Mutations in a nanobody directed at a DUF1330 domain-containing protein

The surface covered by the nanobody comprised a helical face of the target, a DUF1330 domain-containing protein from Alphaproteobacteria, and the neighbouring strands and loops. All structures and binding effects described here were computed, not measured.

Target sequence: MVVYVVGQARVNEADGFKKYSETVAGLAEKFGGKLIAAGSSEKKVVIEGEQFADGKVVIFQYPSMEAYQEYVASAKYQEGKAHRINSGSLDVCVIPSVD

Starting nanobody: QVQLQESGGGLVQAGGSLRLSCAASGNTFGLRFAGWYRQAPGKERELVASILPQGFTDYADSVKGRFTISRDNAKNTVYLQMNSLKPEDTAVYYCAAGRGDGPFLDLSDESAYDYWGQGTQVTVSS

Structure prediction before any mutation:
């Protein structure tokens, strides 16, 4: 069952997110992950509420929860996460497709 | 180790079109995103358009609907098609490219990019 991964990042120190980006380059694709939506500050439109005011929001699609879990558990992902963990925040949740 | 070379700039009348090219040479493995910047006389350099590895594009509001960024991976070349040009589009246009493909990078932040071209002049006469 396809799942959607929704992430919101707030970057305080650009260098850590840059190193994260370089470390995980191409990694999502190896686990079947596909970027399907991205909300830059100029493209993201906040309709209601405060929780999305400052963050950059992205949506990935993965072929299954298991595929996403393998991606997150991978050594390369964990190495990348270590570069970003003190440079801001990344909130992530995973939801099933409604098919 | 990586060189970016812009071409296609020049003089054009308002309402006209130009197509800029940015060819990458050298060790281009891992260059996954690119952007076009411009700097008008007396102004700060600004992002015009950017493109991510999966073809997601973004544009400055001032060029949206008139400019199109695209990529030919076989040629290691990024393009900027500029239509309906206005005198305020007059600037030196620079291409930039970077390693990594995280969608959380702020591509309007110049520090995100690892390599820069020399620039090509675009002049739009009224």
């Amino acid at each position: 069952m396809v799942v959607y991964v929704v992430g919101q990042a707030r970057v305080n120190e650009a260098d850590g997110f840059k190193k994260y980006s370089e470390t995980v380059a191409g990694l999502a694709e190896k686990f079947g992950g596909k970027l399907i939506a991205a909300g830059s500050s100029e493209k993201k439109v906040v309709i209601e509420g405060e929780q999305f005011a400052d963050g950059k929001v992205v949506i990935f699609q993965y072929p299954s929860m298991e595929a996403y879990q393998e991606y997150v558990a991978s050594a390369k992902y964990q190495e990348g996460k270590a570069h970003r963990i003190n440079s801001g925040s990344l909130d992530v949740c995973v939801i099933p497709s409604v098919d | 180790q990586v060189q970016l070379q812009e071409s296609g700039g020049g003089l054009v009348q308002a309402g006209g079109s130009l197509r800029l090219s940015c060819a990458a040479s050298g060790n281009t493995f891992g260059l996954r995103f690119a952007g076009w910047y411009r700097q008008a006389p007396g102004k700060e350099r600004e992002l015009v358009a950017s493109i991510l590895p999966q073809g997601f594009t973004d544009y400055a509001d001032s060029v949206k609907g008139r400019f199109t960024i695209s990529r030919d991976n076989a040629k290691n070349t990024v393009y900027l098609q500029m239509n309906s040009l206005k005198p305020e589009d007059t600037a030196v246009y620079y291409c930039a490219a970077g390693r990594g493909d995280g969608p959380f990078l702020d591509l309007s932040d110049e520090s995100a990019y690892d390599y820069w071209g020399q620039g090509t002049q675009v002049t739009v006469s009224s």

Residues were numbered sequentially along each chain, not by an antibody scheme. Every mutation was in the binder, and each mutant was made from and compared with the best design so far, termed the working design.

L52F enlarged a CDR2 leucine that grazed target Leu35. The target was predicted to find this mutant a far looser partner, and no reliable pose emerged. The site may have lacked room for a ring.

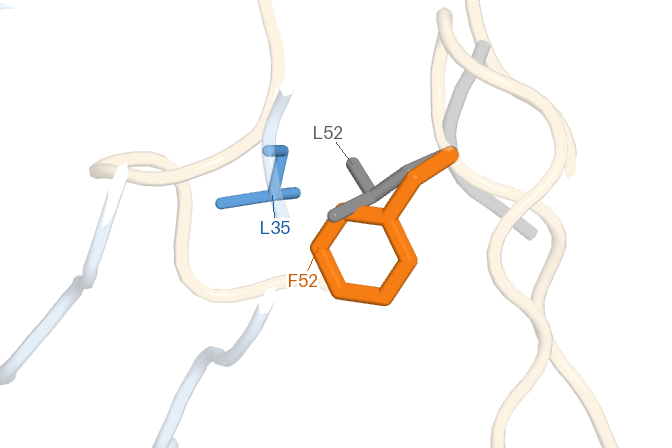
L52F beside target Leu35, with the old side chain in gray, the new one in orange and target residues in blue. The close-ups each come from a single predicted structure, whose polar contacts are dashed; a bond that most other predictions lack is treated as absent in the text.

F33I, Q54E, S108D and S111K were combined. Binder Gln54 had packed on target Leu35 and hydrogen-bonded to its backbone, Phe33 had brushed target Lys18, and neither serine had made steady contact. The set was a predicted loser for binding. Glu54 gave up the hydrogen bond and lay near target Glu29, while Asp108 lay near target Glu42, suggesting charge repulsion.

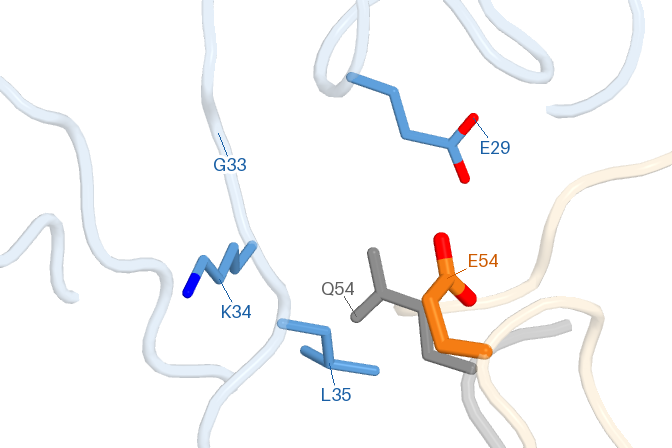
Q54E with target Glu29, Gly33, Lys34 and Leu35.

L52V and F56V shrank the leucine beside target Leu35 and a CDR2 phenylalanine that rested on target Leu35, Ile36 and Ala37. Afterwards, the modelled binder held on more loosely than the working design. Both valines only skimmed Leu35, probably leaving this patch poorly covered.

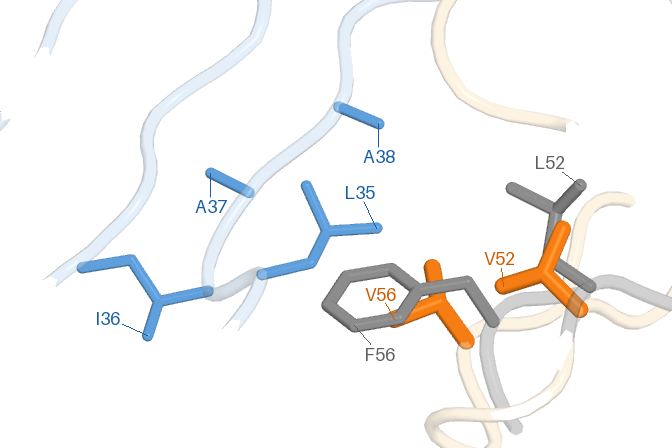
F56V and L52V with target Leu35, Ile36, Ala37 and Ala38.

F56E and D58L replaced the same phenylalanine and an aspartate that hydrogen-bonded to target Ser40 and lay against Lys43, near Glu42. The computed verdict was strongly detrimental, with no dependable pose. A charge on a nonpolar patch or the loss of a polar contact could each have contributed.

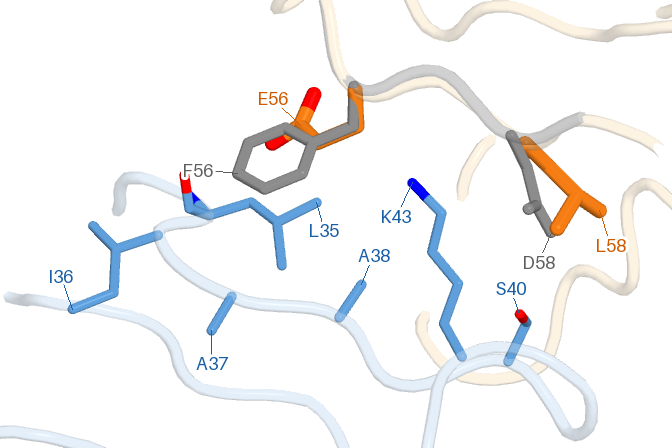
F56E and D58L, laid onto the earlier pose, with target Leu35 to Ala38, Ser40 and Lys43.

D101Y altered a CDR3 aspartate that packed on target Ala25, with hydrogen bonds to Ser21 through its own backbone and to the backbone of Gly26. This made a much looser partner in the prediction, one that could not be placed reliably. Tyrosine presumably could not reproduce the short carboxylate's fit against the target.

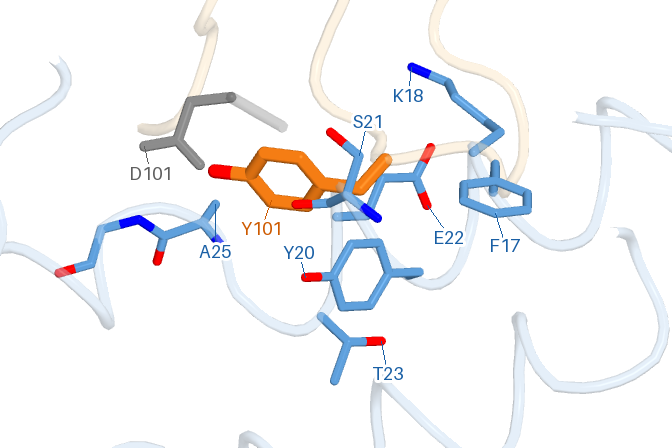
D101Y, laid onto the earlier pose, with target Ser21, Glu22, Ala25 and Gly26.

F104D put an acid in place of a CDR3 ring seated on target Ala9, Val58 and Leu90. It was a heavy loser for predicted binding and gave no convincing pose. Burying a charge in this hydrophobic pocket was probably costly.

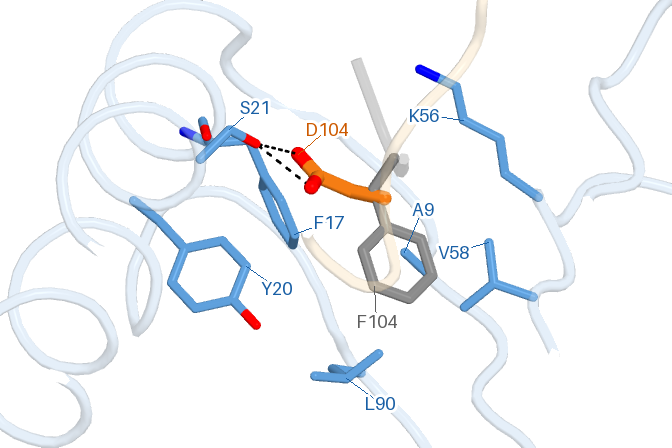
F104D with target Ala9, Tyr20, Val58 and Leu90.

F56L, Y59L, R99Q and D101T were introduced together. Binder Phe56 and Asp101 had made the contacts described above, the Arg99 backbone had bonded to target Lys18, and Tyr59 had had no steady partner. The mutant was expected to hold on far more loosely and lacked a settled pose. Losing Asp101 was a plausible cause, but was not isolated.

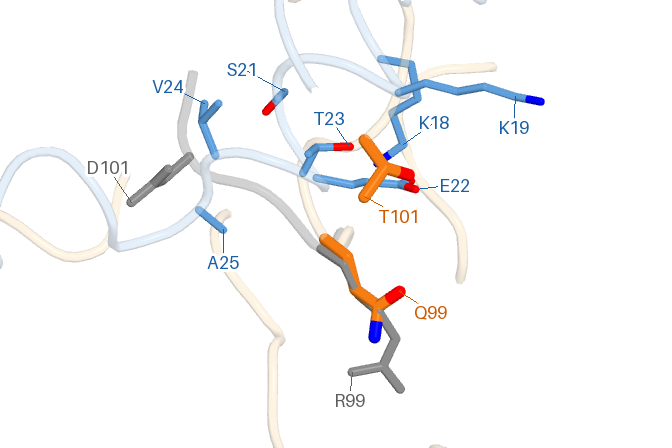
D101T and R99Q, laid onto the earlier pose, with target Lys18, Ser21, Glu22 and Ala25.

D109E and A112Y changed an aspartate that grazed target Ala14 and an alanine whose backbone bonded to target Lys18. The predicted effect was beneficial, and the mutant became the working design. Glu109 still only grazed Ala14, whereas Tyr112 packed on Ala14 and Lys18, and the binder's Ser111 backbone now bonded to Lys18. Covering the helix with a ring seemed the likelier source of the gain.

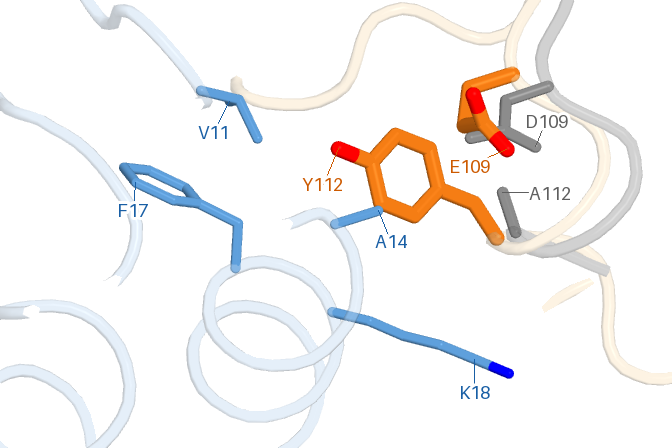
A112Y and D109E with target Val11, Ala14, Phe17 and Lys18.

R32Y, L52Y, Y59E and G100H came next. Binder Arg32 had packed on target Ala25 and formed a salt bridge with Glu29. The others had made light contacts: Leu52 with target Leu35, Tyr59 with Lys43, and Gly100 with Ser21, Glu22 and Ala25. The target was predicted to find this a far looser partner, with no trustworthy pose. The missing salt bridge and added bulk were both possible causes.

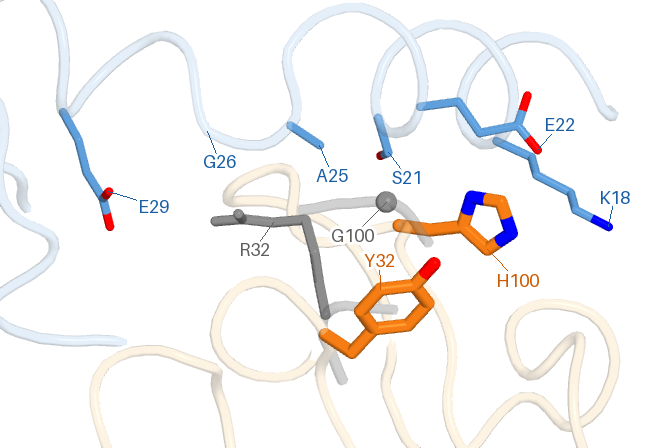
G100H and R32Y with target Ser21, Glu22, Ala25 and Glu29.

D106G removed a side chain that lightly touched target Lys56. The calculation made it a loser for binding. Gly106 had no steady contact, and the loss may have reflected weaker attraction to the lysine or a more flexible loop.

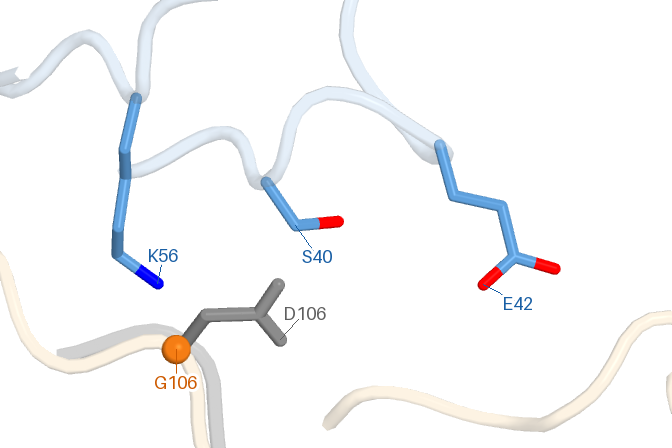
D106G with target Ser40, Glu42 and Lys56.

D106L, L107G, S108D and Y112L changed that aspartate, two residues without steady contacts, and the tyrosine on target Ala14 and Lys18. After these mutations, the predicted hold was looser. The pose shifted: Leu106 reached target Val11, Phe17 and Lys18, but Leu112 packed only on Lys18, and CDR2 lost packing on target Ile36 and Lys43. The new contacts apparently did not repay those lost.

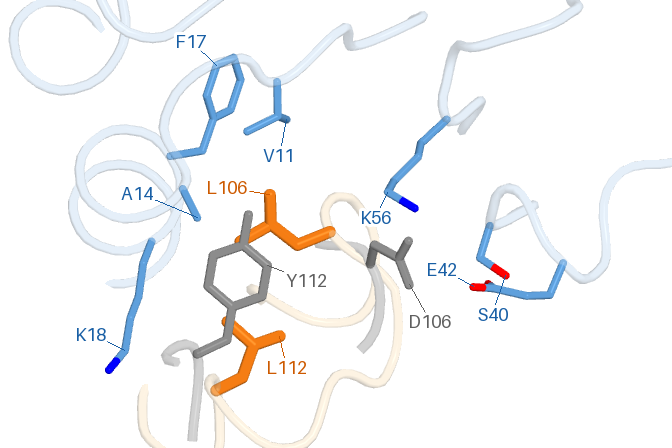
D106L and Y112L with target Val11, Ala14, Phe17, Lys18 and Lys56.

F56T and S108H replaced the ring on target Leu35 and Ile36 and a serine with no lasting contact. The computed verdict was severely detrimental, and no pose was credible. Like valine, threonine may have been too small at position 56, although His108 could have shared the blame.

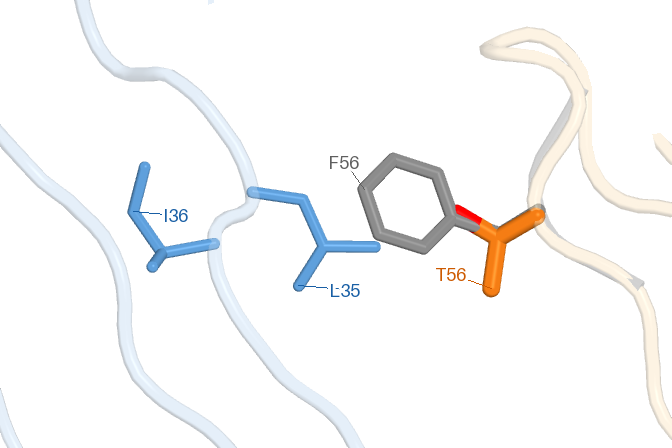
F56T, laid onto the earlier pose, with target Leu35 and Ile36.

G100N added a side chain where the binder passed close to target Ser21, Glu22 and Ala25. A far looser partner was predicted, without a reliable pose. As with the histidine mutant, this suggested a need for glycine's small size or backbone freedom.

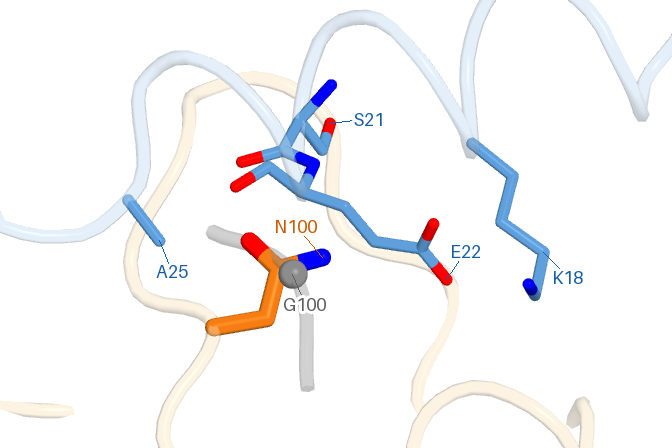
G100N with target Lys18, Ser21, Glu22 and Ala25.

Y112F removed the hydroxyl from the ring on target Ala14 and Lys18. It counted as a loser for predicted binding. Phe112 packed on the same residues, while the bond from the binder's Ser111 backbone to Lys18 disappeared and binder Asp101 regained one to target Ser21. These contacts did not clearly explain the hydroxyl's advantage.

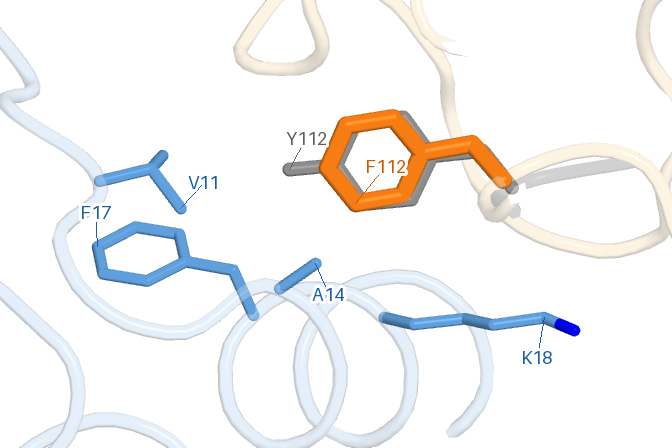
Y112F with target Val11, Ala14, Phe17 and Lys18.

D58N, D101N, D106E and E109R altered acids that had contacted, respectively, target Lys43, the Ser21 to Gly26 stretch, Lys56 and Ala14. The modelled hold became far looser, and the mutant could not be placed with confidence. Every replacement of Asp101 had now accompanied such a loss, hinting that its charge mattered, though the other mutations clouded that inference.

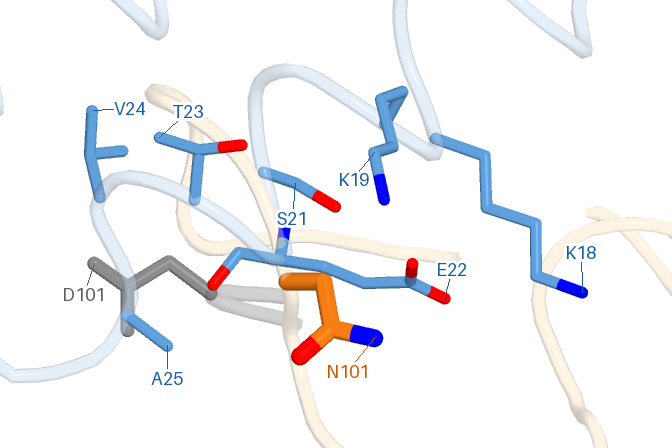
D101N, laid onto the earlier pose, with target Ser21, Glu22 and Ala25.

P103W replaced a CDR3 proline that packed on target Leu35 and bonded through its backbone to Lys56. The computed verdict was beneficial, and the mutation was carried forward. Trp103 kept both interactions and reached target Phe60, while binder Gln54 gained hydrogen bonds to target Glu29 and the Leu35 backbone. The indole probably filled hydrophobic space that proline had left open.

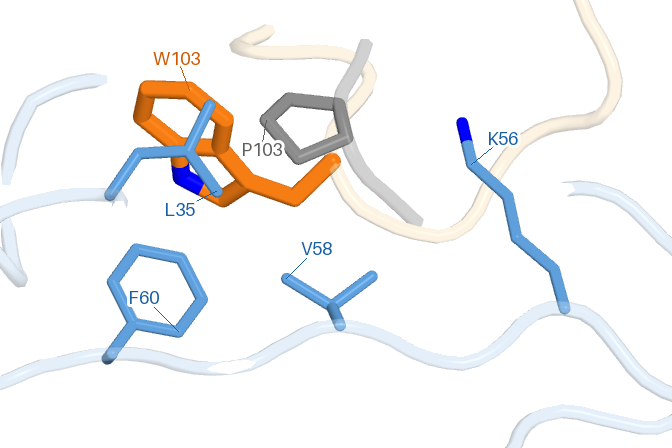
P103W with target Leu35, Lys56, Val58 and Phe60.

F29D, F56H, F104L and S111R were tested together. Binder Phe29 had made no steady contact, Phe56 had rested on target Leu35 and Ala38, Phe104 on Gly7, Ala9, Val58, Phe60 and Leu90, and Ser111 had brushed Ala14 and Lys18. The target was predicted to find this a tighter partner, and it became the working design. His56 packed on Leu35 and hydrogen-bonded to its backbone, Leu104 sat among target Ala9, Tyr20, Val58 and Leu90, and Arg111 lay on Ala14. Asp29 still had no partner. Binder Trp103 gained contact with target Ala28, perhaps accommodated by its smaller neighbour, but no mutation could be credited individually.

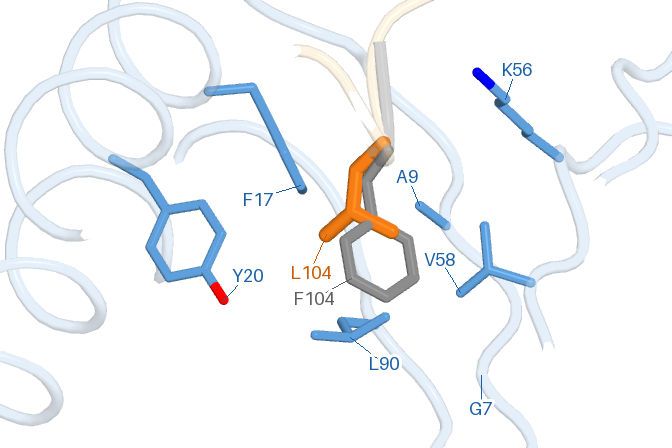
F104L with target Gly7, Ala9, Tyr20, Val58 and Leu90.

H56F, L104F, R111S and Y112A restored starting residues at the His56, Leu104 and Arg111 sites just described and at the tyrosine on target Ala14 and Lys18. The set was a large predicted loser for binding. Phe104 touched the same residues as leucine, but Phe56 lacked the hydrogen bond to target Leu35, and Ser111 and Ala112 no longer packed on the helix. Those losses probably acted together.

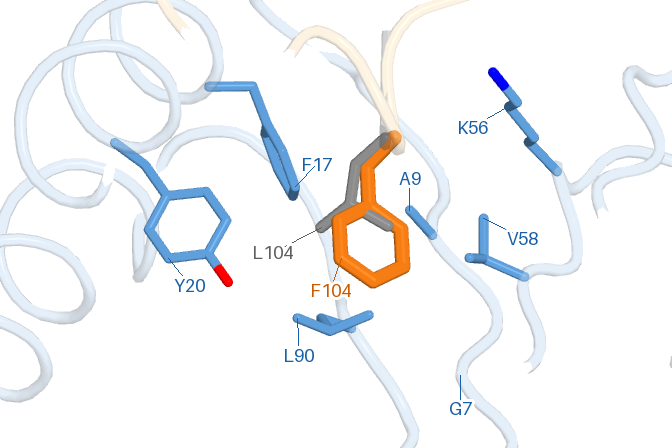
L104F with target Gly7, Ala9, Tyr20, Val58 and Leu90.

The best design overall therefore carried F29D, F56H, P103W, F104L, D109E, S111R and A112Y. It was predicted to bind far better than the starting nanobody, through a confidently modelled interface.

Final sequence: QVQLQESGGGLVQAGGSLRLSCAASGNTDGLRFAGWYRQAPGKERELVASILPQGHTDYADSVKGRFTISRDNAKNTVYLQMNSLKPEDTAVYYCAAGRGDGWLLDLSEERYYDYWGQGTQVTVSS

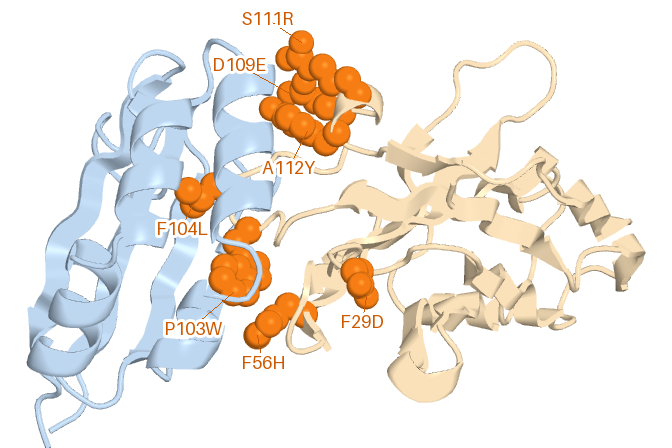
The final complex, with the target in pale blue, the binder in pale orange and side chains that differ from the start as orange spheres.

The predictions favored a hydrophobic core supplied by CDR3: tryptophan at binder position 103 against target Leu35 and Phe60, and leucine or phenylalanine at 104 in the pocket of target Ala9, Val58 and Leu90. Along the target helix, they favored Gly100, Asp101 and Tyr112 in the binder, with Arg111 as a possible aid. In CDR2, they favored Leu52, Gln54 and a ring at 56, perhaps best a histidine able to bond to the target Leu35 backbone. Binder Arg32 and Asp114 retained salt bridges to target Glu29 and Lys18. The predictions disfavored an acid at 104, added bulk at 52 or 100, and replacement of Asp101 or Asp106. Less certainly, they disfavored small side chains at 56 and new acids facing target Glu29 or Glu42.